Editing a nanobody against a DUF3558 protein

The target is a DUF3558 domain-containing protein from Tessaracoccus antarcticus, and the sequence shown may be only one domain of it. Its binding site spans a helix, neighbouring strands and the loops around them. The binder is a 126-residue nanobody. All structures and binding effects here are computed estimates that experiments would have to confirm.

Target sequence: MLAAFTLASCTMTGNGVLPSPSPPETPISSPVDPPSPSAGEPTDDVFVPEDFDWGEFPPKSFENLKDLADPVFPETVLTYTLESSSPSSSLSIGSYVDPAAVATMQASVYSSPFIYKTIVEGLVGPEYHGRPVCGRPESSPEQVTCVMIGQLGVLSVVTPAPLPIEDVATFTEAIYDLL

Starting nanobody: EVQLLESGGGLVQAGDSLRLSCAASGRTFSVVIMGWFRQAPGKEREFVAAIIWLVGISYYADSVKGRFTISRDNAKNTVYLQMNSLKPEDTAIYYCAAALEFRTDEFRTGHGADYWGQGTQVTVSS

Predicted structure:
Amino acid sequence: MLAAFTLASCTMTGNGVLPSPSPPETPISSPVDPPSPSAGEPTDDVFVPEDFDWGEFPPKSFENLKDLADPVFPETVLTYTLESSSPSSSLSIGSYVDPAAVATMQASVYSSPFIYKTIVEGLVGPEYHGRPVCGRPESSPEQVTCVMIGQLGVLSVVTPAPLPIEDVATFTEAIYDLL
Amino acid sequence: EVQLLESGGGLVQAGDSLRLSCAASGRTFSVVIMGWFRQAPGKEREFVAAIIWLVGISYYADSVKGRFTISRDNAKNTVYLQMNSLKPEDTAIYYCAAALEFRTDEFRTGHGADYWGQGTQVTVSS
């Protein structure tokens, strides 16, 4: 059932379509990447420039990071059990439930370490809770978000319902160490 | 395979408010970022606001910060742009955009957006 063509634009030369937005030209013309990311392939470093401005809440440590490249979500994290997972090359999602506490944790692994800064800068009240930085999105202040960086990605844990920040941070560290 | 449909544009007077909506359909669970861009006559398309879908983190262009608010409704797969204190300079076609991955901060430039809506016109008269 294709109702794509609302009443024709009476324009005869332009095929009479509604003024469709010009699709943005995607002129990713040349992926010129002169910055050689690393010279020594160090195993413990994040793939970002050493002088990258992480802002007010840089990752707590850059030592012994998980790479987070192809995460496999464990079946159990603390008292939580994996309910579903959605693997992807750019964003993998694991949903965890604790039926005894009627609680849910959503773990997301992004394939870029740079999203760490974007997430942290958007949190209200960001604080270190162990290794994670945790806070609350302004648009969803009842939610808690915790984030930890890896070599090639970022783990984020979000609660859809109110939970104590310390519980979310504890879960975040636990799942991070199992990934 | 993600479709974006904007609505809510129109003609308003300076100082008024307007709320845009962008409904997403298709494989929306793969979306990492959604946001808004705008293009005024004779100008290049510019970033307005974005939200990282699963965490609800939002960020804004300096020109709209404090006046515009982006939000989401996960149940409806919809992103909203609440525009307050509108000025004639806000006149533009507003486009919804979505990205399936975060590759640096390229979303702000538009190069990182994988899907675009058709746009909705906002006109602010003085």

Residues are numbered sequentially along each chain, with no antibody numbering scheme. At the start, the binder's CDR1 loop rests V32 on target strand residues L91 and Y110. CDR2 lies across the strands and the helix, while CDR3 reaches target S90, S112 and the helix around F114. Each step edits the binder and is compared with the baseline, the best design so far.

Step 1 is I51L + Y59A, both in CDR2, and the variant is predicted to bind far more weakly. Binder I51 only grazes target S139, whereas Y59 lies against T118 of the target helix. After the edits, no reliable pose emerges. Losing the tyrosine ring could remove support at the helix, and leucine's different branching could disturb the loop, but the two effects cannot be separated. The baseline stays.

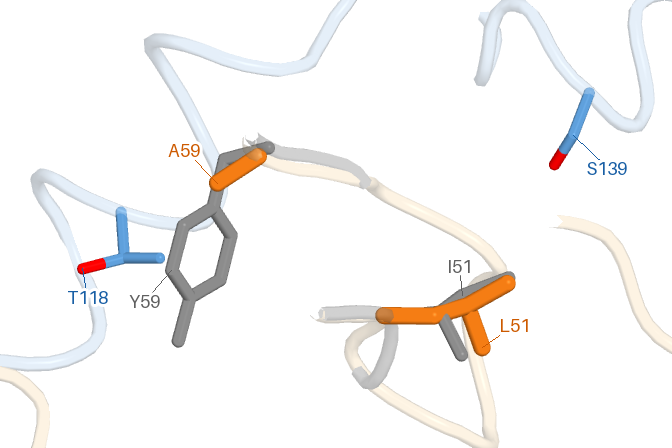
Y59A + I51L laid onto the earlier pose near target T118 and S139, with old side chains in gray, new ones in orange and target residues in blue. These views use one predicted model apiece and draw its polar contacts as dashes; the text goes by what most predictions agree on, which may be fewer bonds.

Step 2, V55I + T104S, has a negative predicted effect. In CDR2, V55 touches target T145 and V158. The longer isoleucine keeps V158 but trades T145 for I119 as the pose shifts. In CDR3, residue 104 loses a methyl group yet still meets target F114. Either a poorer fit at 55 or less nonpolar surface at 104 could be responsible, and neither edit is kept.

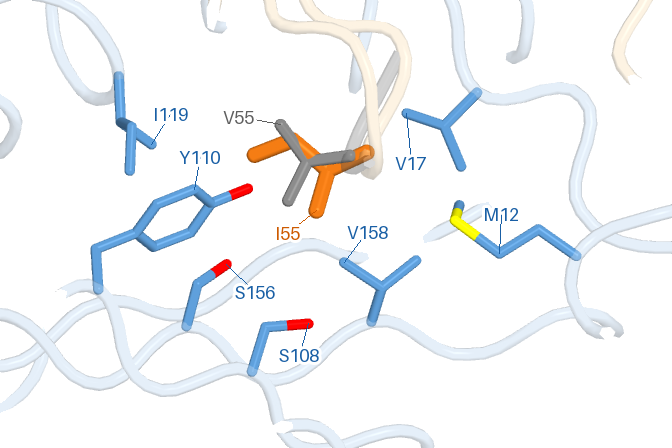
V55I near target Y110, I119 and V158, with the old binder laid onto the new pose.

Step 3 makes L54F + H111W, giving what is expected to be a weaker binder. At CDR2 position 54, phenylalanine meets the same target residues as leucine, L91 and I93, so the extra bulk finds no new partner. In CDR3, H111 touches target P27, while tryptophan has no lasting contact. The pose shifts and binder I52 gains target Y110, evidently without making up the difference. Both edits are dropped.

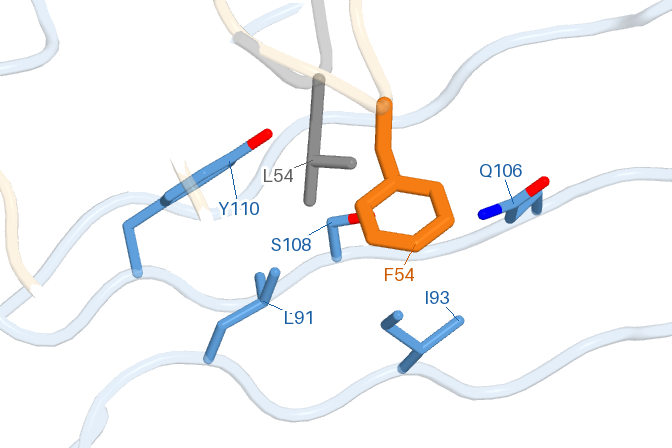
L54F beside target L91, I93, Q106, S108 and Y110.

Step 4 introduces F102Y + T104Y in CDR3, and the predicted effect is positive. Binder F102 sits against target F114, I115 and T118, with a backbone hydrogen bond to S112. In the shifted pose, tyrosine retains that packing and touches S112, but hydrogen bonds to T118 instead. At 104, threonine reaches only target F114, while tyrosine extends to F52 and E41 too. Rings tipped with hydroxyls plausibly suit this mix of aromatic and polar surface, although the gain belongs to the pair. Both edits enter the baseline.

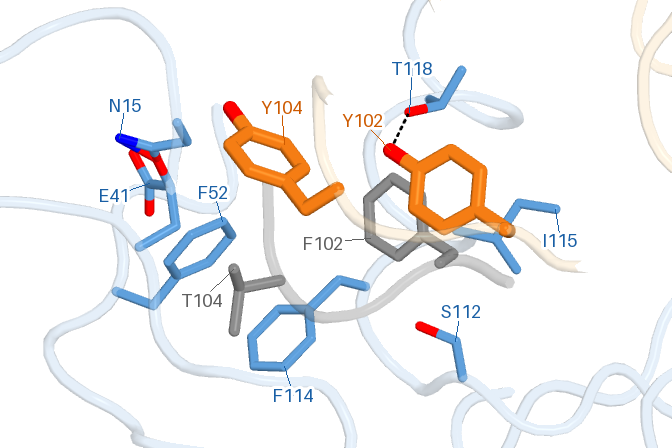
F102Y + T104Y with target E41, F52, S112, F114, I115 and T118.

Step 5 is I52H + D105L, which is expected to be a much weaker binder. I52 in CDR2 nestles against target I115 and T118, while D105 in CDR3 has no stable partner on the target. The variant cannot be placed with confidence. A polar histidine ring may fit badly where an aliphatic side chain meets the helix, or removing the aspartate may alter CDR3. The baseline is unchanged.

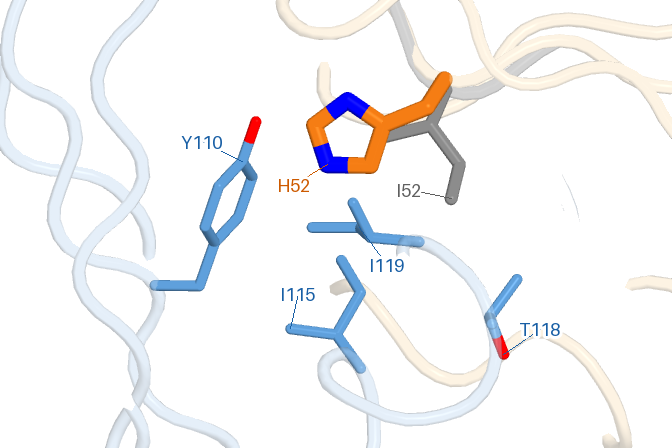
I52H laid onto the earlier pose among target Y110, I115, T118 and I119.

With step 6, I57V, the nanobody is predicted to bind more tightly. This CDR2 isoleucine touches target I119, G122 and L123 in and just beyond the helix, as well as P137. Valine, one carbon smaller, gives up P137 and holds the rest as the pose shifts. Perhaps it lets the loop settle more comfortably against the helix, since the improvement comes with no added partner at this position. V57 is carried forward.

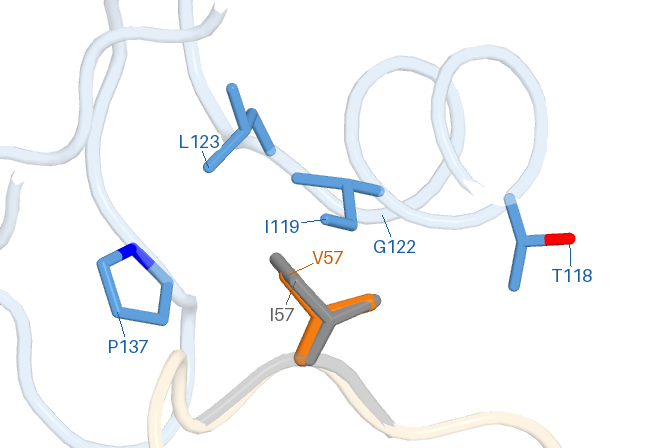
I57V near target I119, G122, L123 and P137, with the old binder laid onto the new pose.

Step 7 combines F107R + H111K in CDR3, and the result is expected to be a stronger binder. Neither position holds a persistent target contact in the baseline or the variant, so contacts do not explain the gain. The pose does shift, and flexible, positively charged side chains might change the loop's shape or complement this generally acidic target. Both edits join the baseline.

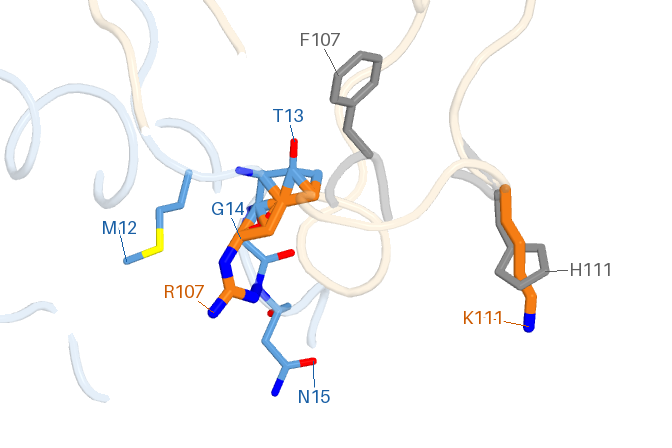
H111K + F107R near target M12, T13, G14 and N15, with the old binder laid onto the new pose.

For step 8, Y102I, the predicted effect is strongly negative. The CDR3 tyrosine spans target F114, I115 and T118 and hydrogen bonds to T118. Isoleucine touches only I115, and the nanobody adopts a different pose. Because this edit is made alone, it suggests that hydrophobicity is not enough here and that the ring's breadth, perhaps with its hydroxyl, matters. Y102 remains.

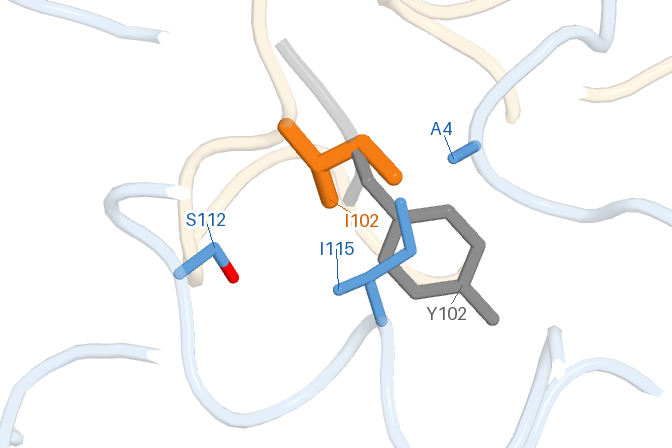
Y102I near target A4, S112 and I115, with the old binder laid onto the new pose.

Step 9, Y59T, is predicted to make the nanobody bind more weakly. The CDR2 tyrosine leans on target T118, but threonine makes no consistent contact and the pose changes. The short side chain probably cannot span the gap to the helix, so the baseline keeps Y59.

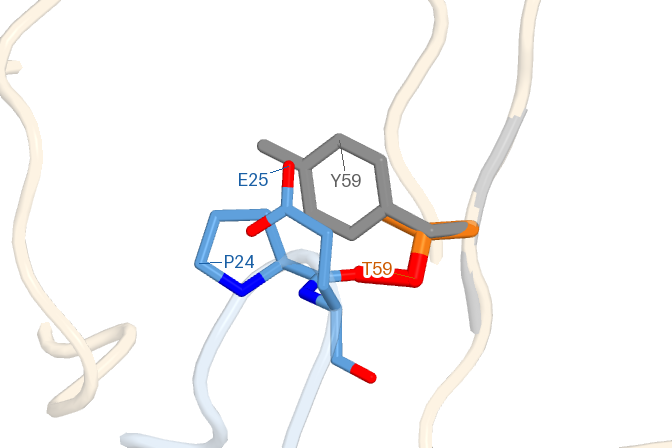
Y59T near target P24 and E25, with the old binder laid onto the new pose.

Step 10 is S58W, and a far weaker binder is expected. This CDR2 serine has no regular contact with the target. Tryptophan reaches target loop residues E138 and S139, but in a different binding pose. The bulky ring may be incompatible with the baseline arrangement, a reminder that new contacts need not improve a design. The edit is discarded.

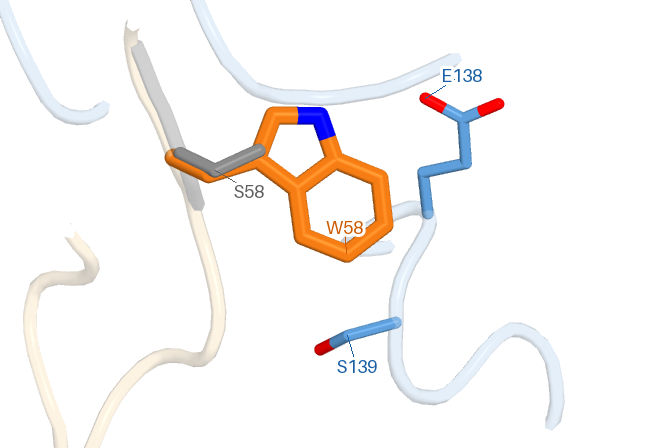
S58W beside target E138 and S139, with the old binder laid onto the new pose.

Step 11 pairs L54S + S58A in CDR2, with a negative predicted effect. Binder L54 covers target L91 and I93, whereas serine hydrogen bonds to target S108 and Y110 in an altered pose. Position 58 stays off the interface. Hydrogen bonds that compete with water may be poor compensation for lost hydrophobic packing, though the alanine could also contribute. Neither edit is retained.

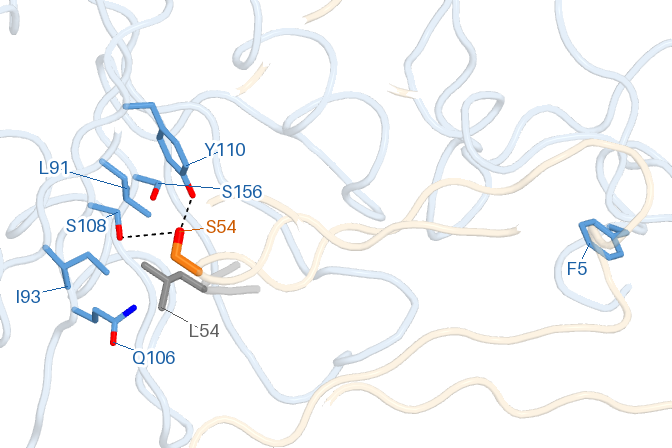
L54S among target L91, I93, S108 and Y110.

In step 12, R108E, predicted binding is essentially unchanged. Neither side chain at this CDR3 position stays in touch with the target, although the pose differs. That a charge reversal matters so little cautions against explaining step 7 by overall charge alone. The baseline keeps R108.

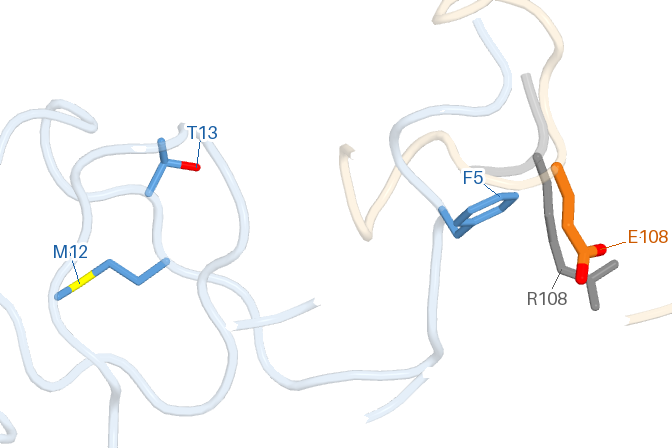
R108E with target F5, M12 and T13.

Step 13 makes V32L + D105I, and the variant is predicted to bind much more weakly. V32 in CDR1 fits against target L91 and Y110, while D105 in CDR3 has no settled contact. No dependable pose results. Leucine may crowd the strands, but step 5 also replaces D105 with a hydrophobic residue and also loses its pose. The aspartate may therefore support the loop, although neither step isolates it. The baseline stands.

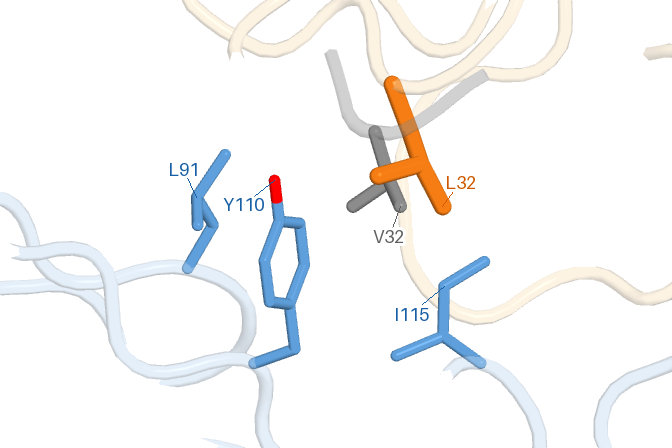
V32L beside target L91, Y110 and I115.

Step 14, Y59S, is expected to give a weaker binder. Like threonine, serine at this CDR2 position loses the contact with target T118, and the pose changes. All three residues have a hydroxyl, so tyrosine's advantage probably lies in its ring and reach. Y59 stays.

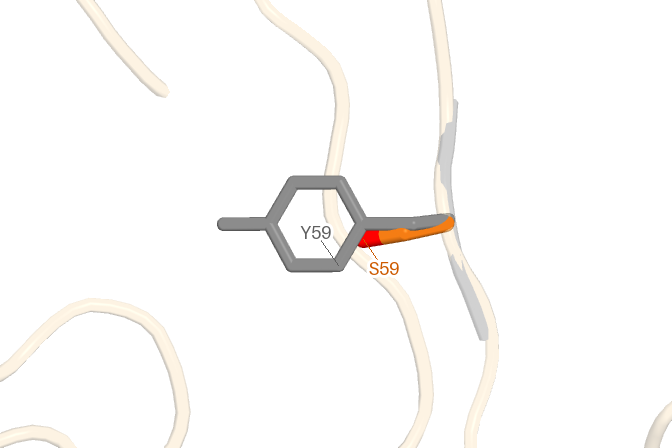
Y59S with the old binder laid onto the new pose and no target residue close enough to draw.

Step 15 is F29L + R108S, and the predicted effect is about neutral. In CDR1, F29 only brushes target L91 and I93. Leucine does likewise and also skims S86, in a different pose. CDR3 position 108 again has no sustained contact. Both positions appear peripheral, and the baseline is retained.

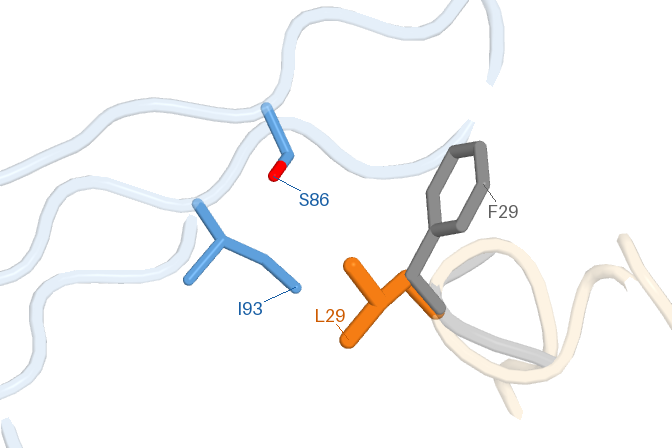
F29L near target S86 and I93, with the old binder laid onto the new pose.

The best design is the baseline set in step 7, carrying I57V + F102Y + T104Y + F107R + H111K. It is predicted to bind far more tightly than the starting nanobody, and its interface is modelled with confidence.

Final nanobody: EVQLLESGGGLVQAGDSLRLSCAASGRTFSVVIMGWFRQAPGKEREFVAAIIWLVGVSYYADSVKGRFTISRDNAKNTVYLQMNSLKPEDTAIYYCAAALEYRYDERRTGKGADYWGQGTQVTVSS

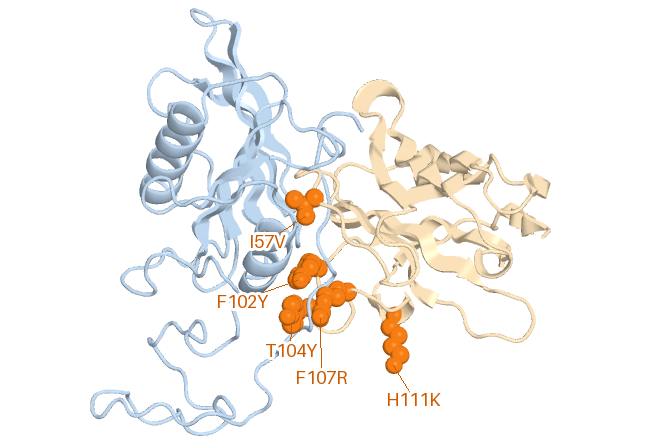
The whole final complex, with the target in pale blue, the binder in pale orange and side chains that differ from the start as orange spheres.

For this target, the predictions favor aromatic side chains along the helix. Binder Y102 covers target F114, I115 and T118 and hydrogen bonds to T118, Y59 also reaches T118, and Y104 meets target F52 and F114. Single edits give the clearest support for the rings at 102 and 59, and for compact valine at 57 against target I119, G122 and L123.

Elsewhere the predictions favor modest aliphatic side chains, though the evidence comes from paired edits: binder V32 on target L91 and Y110, I52 on Y110, I115 and T118, L54 on L91 and I93, and V55 on I119. Binder E101 touches target S90 but is untested. R107 and K111 are favored together for unclear reasons, while 108 tolerates the replacements tried. The changes to avoid are small side chains at 59, an aliphatic replacement at 102 and bulk at 58, and, more tentatively, polar residues at 52 or 54, larger ones at 32, 54 or 55, and hydrophobic replacements for D105.